Target, 6-carboxy-5,6,7,8-tetrahydropterin synthase from Chloroflexota: MYQLFVEEHFDAAHYLPEYNGKCERLHGHRFKVVVRVEAESVGSDGTAYDFAEIKRLLRELLSQVDHTCLNELGPFSAKAPSSENIAAWLYWELQPRFEDTPVRLANVEVWESPTAGVSYSP

Starting nanobody (VHH): EVQLVESGGGLVQPGRSLTLSCAASGFSVTLYNMGWYRQAPGKQRELVAAIVFLDKKYADSVKGRFTISRDNAKNSIYLQMNSLRPEDTALYYCAANKNPDEDYEYWGQGTQVTVSS

Modelled complex:
């Protein structure tokens, strides 16, 4: 079993509503996103899958959220755009892109800082 | 300019199936909450199915028979309607918004579905 991974970044603002409300402030992050894909074998060229294709798919999706306020997007109007919810959203937006491929989307990580991140898999 | 264009309606016999399509332009279906509504003559418009975040919601009357789906590459949503009943006869609308607590921002013109013997 091989795990391939690629990483990309996007810049976005968000706020996370809290019980007392006074801690709600719009703030920005450079989010790191790591996508992991599983393959059972390598092809005749010695590779399990094309990293450039995984990166292309990820950049296509992230370009829709880059330089936005995540709270203003439809998906995050009812669900606060926490790293957890961003990771889950990215996973399910990407998953169909791998259905007709020999590989499987294993998980998506979202890091809101160099030291704090979340990994989502179903 | 923003448009939602429904298609796929028609006259069908009870028990048969139809697939409705809604093609969006002027915005990305990935970034909006999307839904199907219907209105029968003399009745209020009612929700049939919606996609909000990762959740799909269905009216109780259509659960198990209808399936909403989204195709981001075609910027479209669909409604697969199986086991159609005369009570499903209505004008079906596609709708979109960014805030689920507010009225839907965009509506299509609707496509007629008629289920009769």
């Amino acid at each position: 079993m091989y795990q391939l991974f690629v990483e990309e970044h996007f810049d976005a603002a968000h706020y996370l509503p809290e019980y007392n409300g006074k801690c709600e402030r719009l703030h920005g992050h450079r989010f790191k996103v790591v996508v992991r894909v599983e393959a059972e074998s390598v092809g005749s060229d010695g590779t399990a899958y094309d990293f450039a294709e995984i990166k292309r798919l990820l950049r296509e999706l992230l370009s829709q959220v880059d330089h936005t306020c995540l709270n203003e997007l439809g998906p995050f109007s009812a669900k606060a755009p926490s790293s957890e919810n961003i990771a889950a959203w990215l996973y399910w937006e990407l998953q169909p892109r791998f259905e007709d491929t020999p590989v499987r989307l294993a998980n998506v990580e979202v890091w809101e800082s160099p030291t704090a991140g979340v990994s989502y898999s179903p | 300019e923003v448009q939602l264009v429904e298609s796929g309606g028609g006259l069908v016999q009870p028990g048969r199936s139809l697939t409705l399509s809604c093609a969006a332009s002027g915005f990305s279906v990935t970034l909006y909450n999307m839904g199907w509504y219907r209105q029968a003559p003399g009745k209020q418009r009612e929700l049939v199915a919606a996609i909000v975040f990762l959740d799909k919601k269905y009216a109780d009357s259509v659960k198990g028979r209808f399936t909403i789906s989204r195709d981001n590459a075609k910027n479209s949503i669909y409604l697969q309607m199986n086991s159609l009943r005369p009570e499903d006869t209505a004008l079906y609308y596609c709708a979109a918004n960014k805030n689920p607590d507010e009225d839907y921002e965009y509506w299509g013109q609707g496509t007629q579905v008629t289920v009769s013997s």

The site combined the target's helical residues L61, Q64, V65, E72, N85, A88, W89, W92 and E93 with its loop residues L73, G74, P75, S77, A78 and K79. Numbering is sequential along each chain, not by an antibody scheme. All structures and outcomes here were computed, and experiments might show something different.

In the starting binder's CDR1, S28 hydrogen-bonded to target Q64, and T30 lay against W89 and E93. Binder L31 touched Q64 and L73 and paired backbones with G74, while N33 rested on G74 and hydrogen-bonded to S77. In CDR2, F53 sat among target P75, F76, K79, N85 and W89, and L54 covered A88, W89 and W92. Framework residues R70 and N72 engaged target E93, and the backbone of K98 in CDR3 bonded to S77.

## Mutant 1: N97R

N97R came out ahead of the starting design in the prediction and was carried forward. Neither asparagine nor arginine at this CDR3 position made lasting contact with the target, so the contacts did not explain the gain.

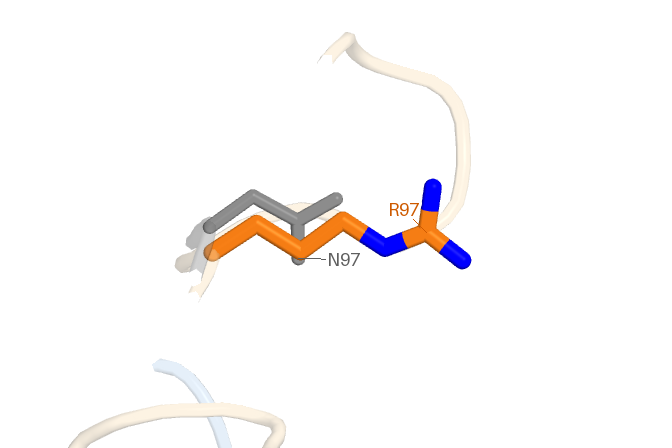
N97R, with the old side chain gray and the new one orange; target residues, blue in other close-ups, are too distant to appear. Throughout, dashed lines are the polar contacts of just the one model drawn; the text counts only contacts that most of the models share.

## Mutant 2: L31D

L31D fell far behind the best design so far in the prediction. In that design, the CDR1 leucine lay against target Q64 and W89 and shared a backbone hydrogen bond with G74. With aspartate, the binder could not be placed reliably. A short, charged side chain probably suited this largely nonpolar spot poorly.

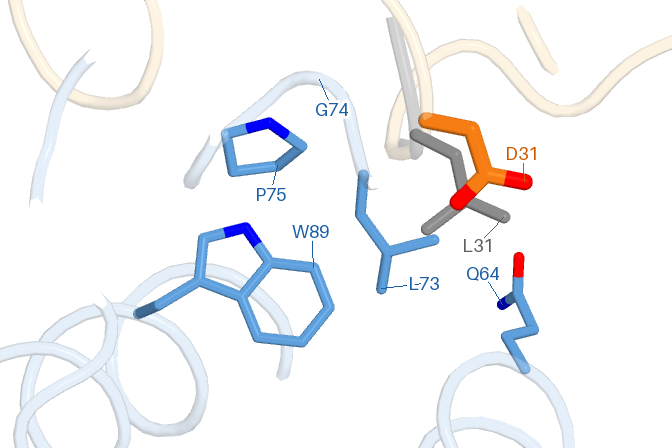
L31D overlaid on the earlier design's pose, with target Q64, L73, G74, P75 and W89.

## Mutant 3: Y32N/N99H

The prediction put Y32N/N99H far behind. Binder Y32 in CDR1 had only grazed target G74, as N99 in CDR3 had S77, yet the mutant had no dependable binding position. Such light contacts did not account for the loss, and neither mutation could be singled out.

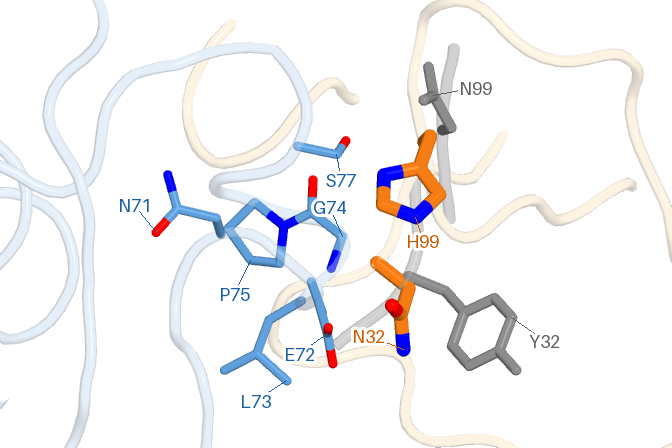
Y32N/N99H overlaid on the earlier design's pose, beside target N71 through P75 and S77.

## Mutant 4: K98L

K98L came out far behind in the prediction. The binder's lysine had hydrogen-bonded to target S77 through its backbone, and with leucine no convincing complex emerged. Leucine has the same backbone groups, so any effect on that bond was presumably indirect, perhaps through the shape of CDR3.

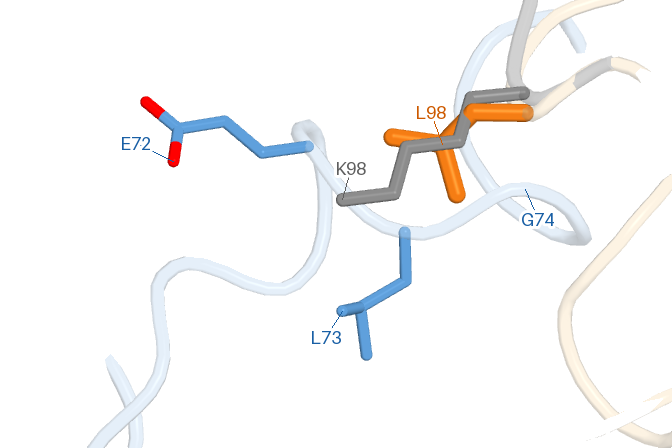
K98L overlaid on the earlier design's pose, near target E72, L73 and G74.

## Mutant 5: L31Y

With L31Y, the design finished far behind in the prediction. The leucine's fit against target Q64 and W89 and its backbone bond to G74 gave way to an uncertain placement. Since a large aromatic had fared poorly as well as a small acid, the position seemed to need both leucine's size and its nonpolar character.

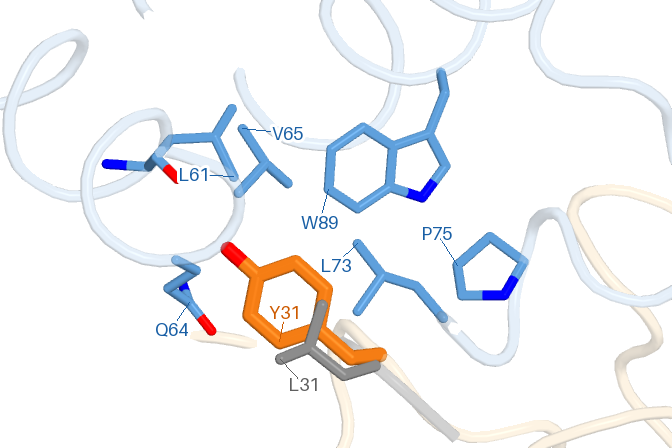
L31Y overlaid on the earlier design's pose, among target L61, Q64, V65, L73, P75 and W89.

## Mutant 6: V29I/T30S

V29I/T30S trailed by a wide margin in the prediction. In CDR1, V29 had made no persistent target contact, while T30 had rested on target W89 and E93. The mutant's position on the target was unresolved. Losing threonine's methyl group may have weakened the packing, or isoleucine may have disturbed the loop.

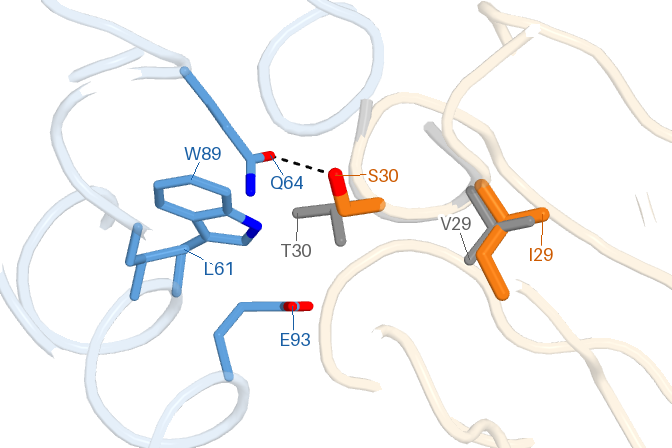
V29I/T30S with target L61, Q64, W89 and E93.

## Mutant 7: L54P

L54P came out ahead in the prediction and joined N97R in the best design so far. Leucine had covered target A88, W89 and W92, whereas proline met K79. Neighbouring binder F53 took over A88 and W92 while leaving F76, K79 and N85, and binder P100 gained contact with target S77. Proline restricts the backbone and may have shaped CDR2 so that the phenyl ring sat better against the helix.

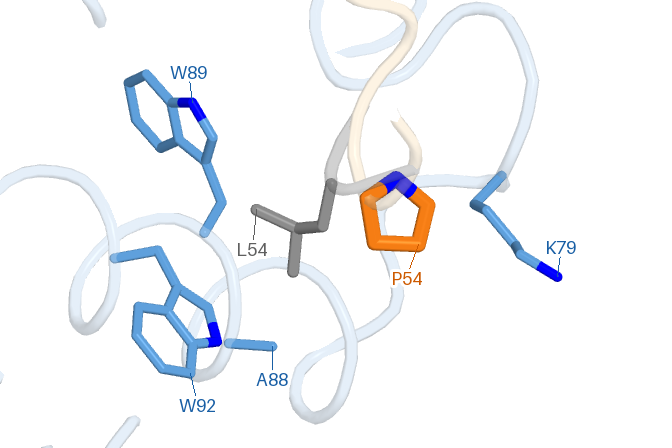
L54P with target K79, A88, W89 and W92.

## Mutant 8: N33S/K98Q

N33S/K98Q landed far behind in the prediction. Binder N33 had lain on target G74 and hydrogen-bonded to S77, while K98 by now only brushed E72, G74 and S77. No reliable arrangement was found for the mutant. Serine may have been too short to replace the amide's bond, although the pair left the cause open.

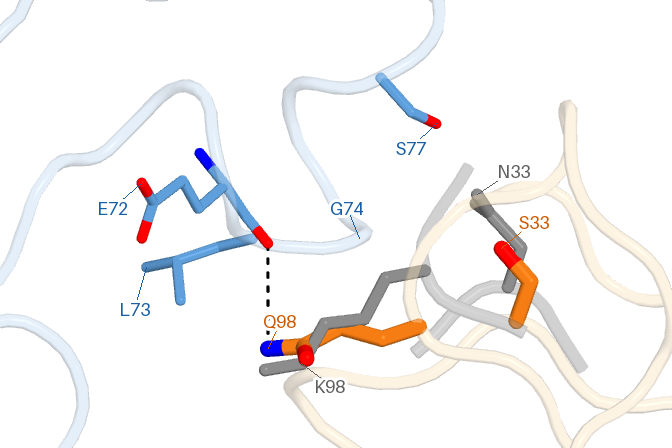
N33S/K98Q with target E72, L73, G74 and S77.

## Mutant 9: K98L

K98L, this time in the design carrying L54P, came out about level in the prediction and was not kept. Leucine skimmed target E72, G74 and S77 just as lysine had. The same mutation had been costly when this position's backbone bonded to S77, which suggested that its tolerance depended on how CDR3 was seated.

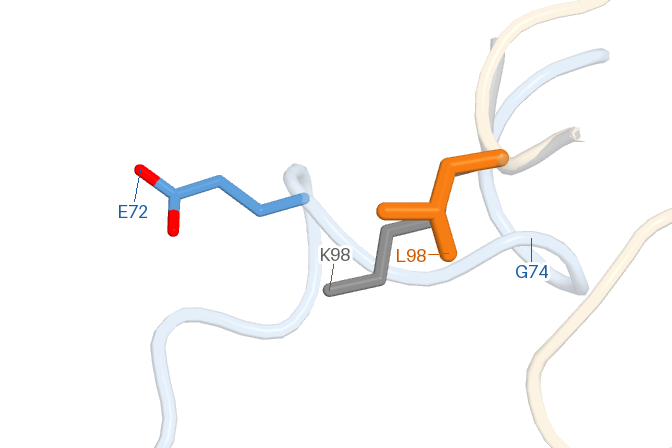
K98L with target E72 and G74.

## Mutant 10: Y32N

On its own, Y32N came out behind in the prediction. Both residues made only glancing contact with target G74, and binder K98 even regained its backbone bond to S77. The contacts offered no explanation, though the tyrosine ring may have supported the binder's own loops.

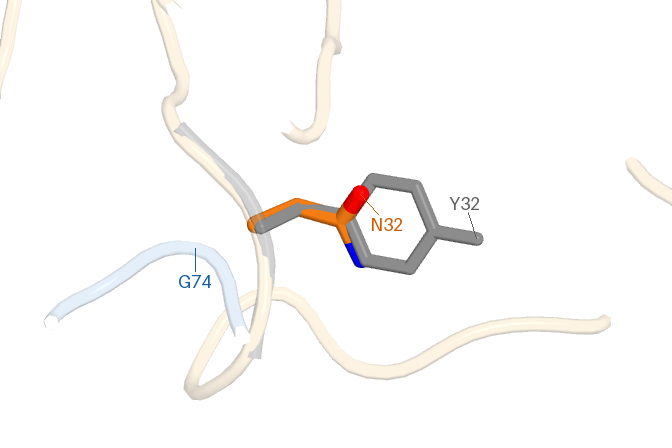
Y32N beside target G74.

## Mutant 11: T30R/F53L

The prediction left T30R/F53L far behind. Binder T30 had touched target W89, and F53 had spanned P75, A88, W89 and W92. The mutant lacked a well-defined binding mode. A long, charged arginine beside W89, the loss of the aromatic ring, or both could have been responsible.

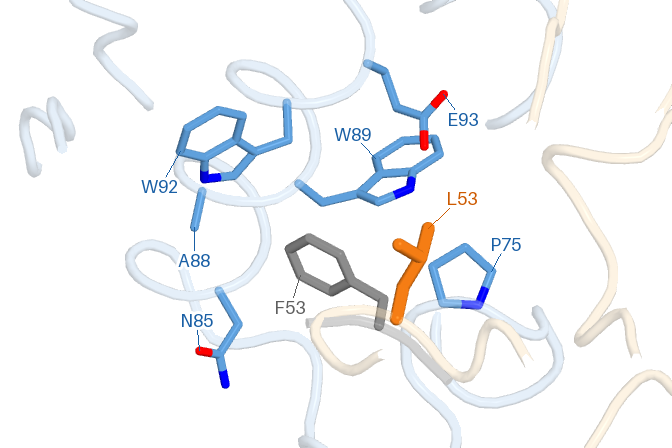
The F53L mutation overlaid on the earlier design's pose, with target P75, N85, A88, W89, W92 and E93.

## Mutant 12: Y32H/N33D

Y32H/N33D ended far behind in the prediction. Binder Y32 had been at the fringe of target G74, while N33 had pressed on G74 and bonded to S77. The new complex was too uncertain to read contacts from. The closer involvement of N33 made its replacement the likelier cause, without clearing the histidine.

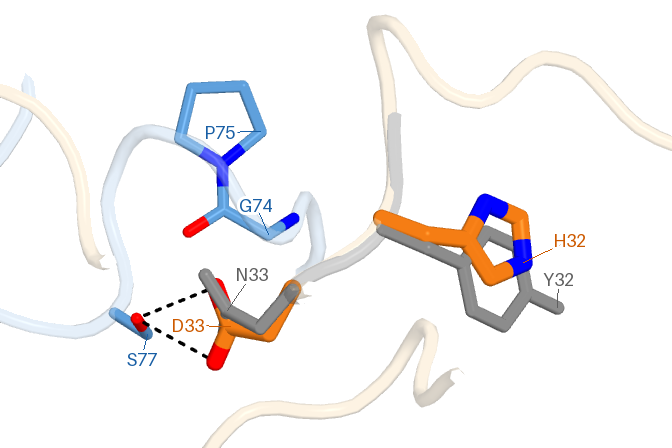
Y32H/N33D with target G74, P75 and S77.

## Mutant 13: N33D

N33D alone also came out far behind in the prediction. The binder no longer had a trustworthy placement, so this mutation was enough without Y32H. Aspartate has nearly asparagine's shape but is charged and lacks its side-chain hydrogen-bond donor. The target loop at G74 and S77 probably needed a neutral donor of asparagine's reach, which would fit the earlier serine result too.

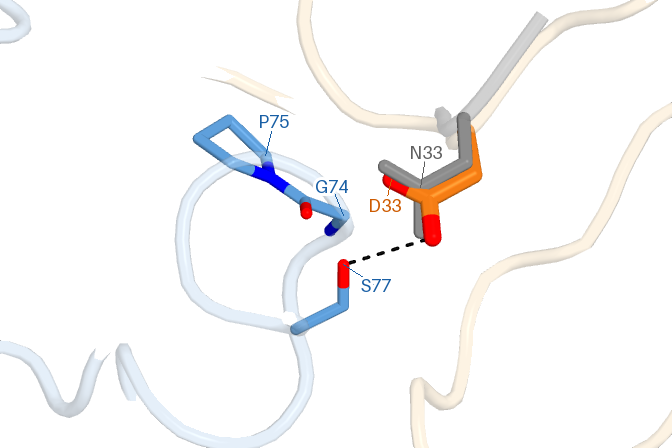
N33D with target G74, P75 and S77.

## Mutant 14: P100H/D103P

P100H/D103P moved ahead in the prediction, and both CDR3 mutations were kept. Where P100 had simply leaned on target S77, histidine hydrogen-bonded to it through both backbone and side chain and also lay against A78. Position 103 had no regular target contact before or after. The new bonds to this polar loop residue were a plausible source of the gain, but neither mutation was tested alone.

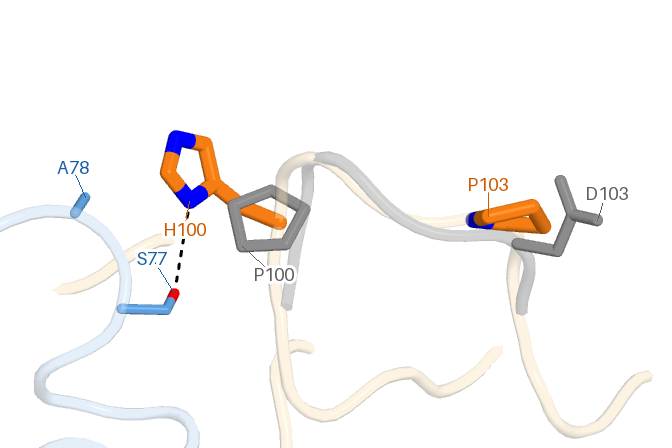
P100H/D103P with target S77 and A78.

## Mutant 15: T30L/K56R

T30L/K56R came out ahead in the prediction and became the best design so far. Binder T30 had been touching target Q64 and W89, and leucine kept both while reaching L61 and E93. Neither residue at CDR2 position 56 consistently met the target. A longer nonpolar side chain plausibly filled the space between the helices better, though K56R may have contributed.

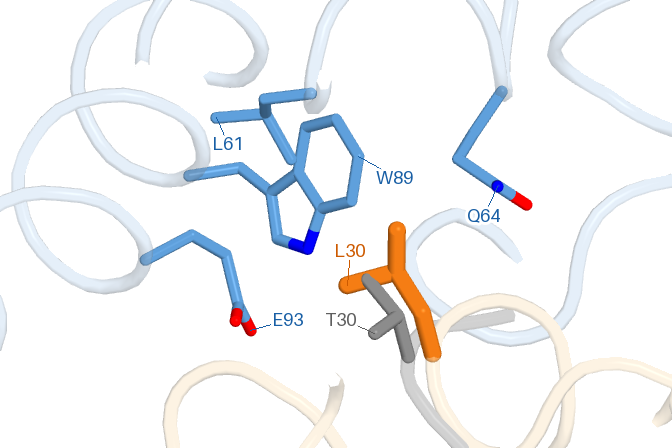
The T30L mutation with target L61, Q64, W89 and E93.

## Mutant 16: L30I/R97Q

L30I/R97Q dropped behind in the prediction. Isoleucine retained target Q64, W89 and E93 but lost L61, while binder position 97 still had no stable contact. The hydrogen bonds from binder N33 to the G74 backbone and from the H100 side chain to S77 also disappeared. Isoleucine's branching near the backbone may have shifted CDR1, or R97 may have been supporting the loops.

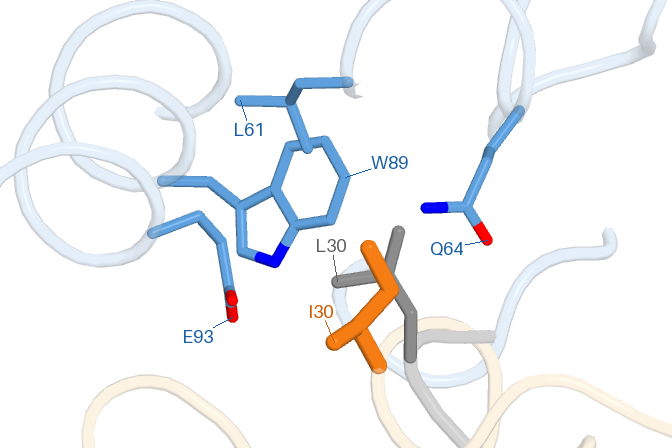
The L30I mutation with target L61, Q64, W89 and E93.

## Mutant 17: F53L

By itself, F53L came out far behind in the prediction. Phenylalanine had nestled against target P75, A88 and W89, whereas leucine met only E93. Binder P54 picked up target W92, which did not compensate. The broad ring appeared necessary to bridge the target's loop and helix.

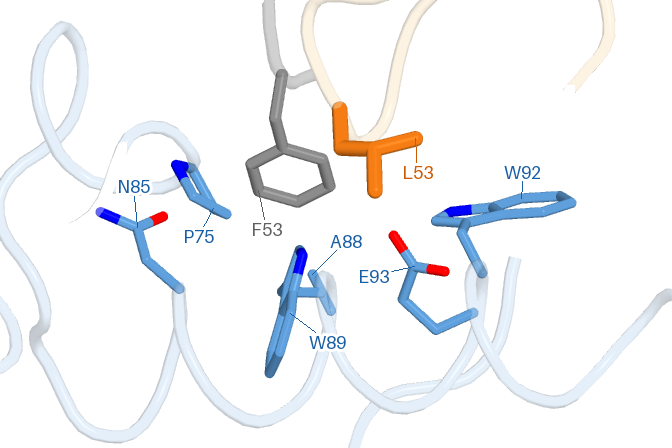
F53L with target P75, N85, A88, W89, W92 and E93.

## The final design and the target's preferences

The best design overall was mutant 15, which carried T30L/L54P/K56R/N97R/P100H/D103P. It came out far ahead of the start in the prediction, with a confidently modelled interface.

Final sequence: EVQLVESGGGLVQPGRSLTLSCAASGFSVLLYNMGWYRQAPGKQRELVAAIVFPDRKYADSVKGRFTISRDNAKNSIYLQMNSLRPEDTALYYCAARKNHDEPYEYWGQGTQVTVSS

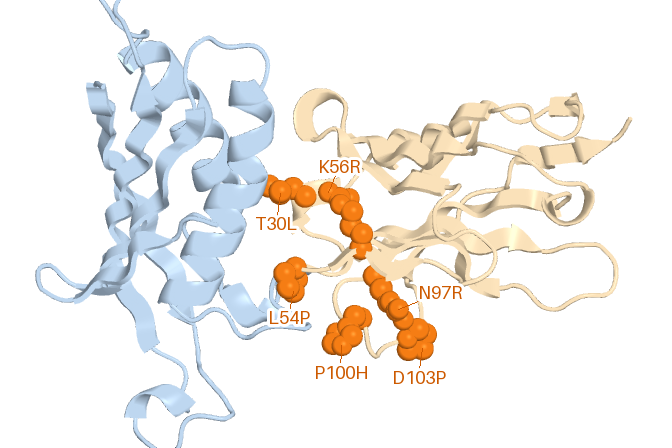
The whole final complex, with the target pale blue, the binder pale orange and side chains that differ from the start as orange spheres.

The predictions favored nonpolar packing around target W89, with an aromatic F53 bridging to P75 and A88, leucine at binder position 30 reaching L61, and leucine at 31 beside L73, its backbone paired with G74. Proline was preferred to leucine at 54, next to target K79. Hydrogen bonds held the target loop, with a neutral amide at binder position 33 engaging G74 and S77, and histidine at 100 engaging S77. Framework R70 and N72, never varied, supplied a salt bridge and a hydrogen bond to target E93. Support for binder L30 and H100 came only from paired mutations, and R97 helped without an evident contact.

The predictions argued against aspartate or tyrosine at binder position 31, asparagine at 32, aspartate at 33 and leucine at 53. Serine, arginine and isoleucine at 30 were suspect, though each was tried only in a pair. Leucine at 98 was at best neutral, and was best avoided where that position's backbone bonded to target S77.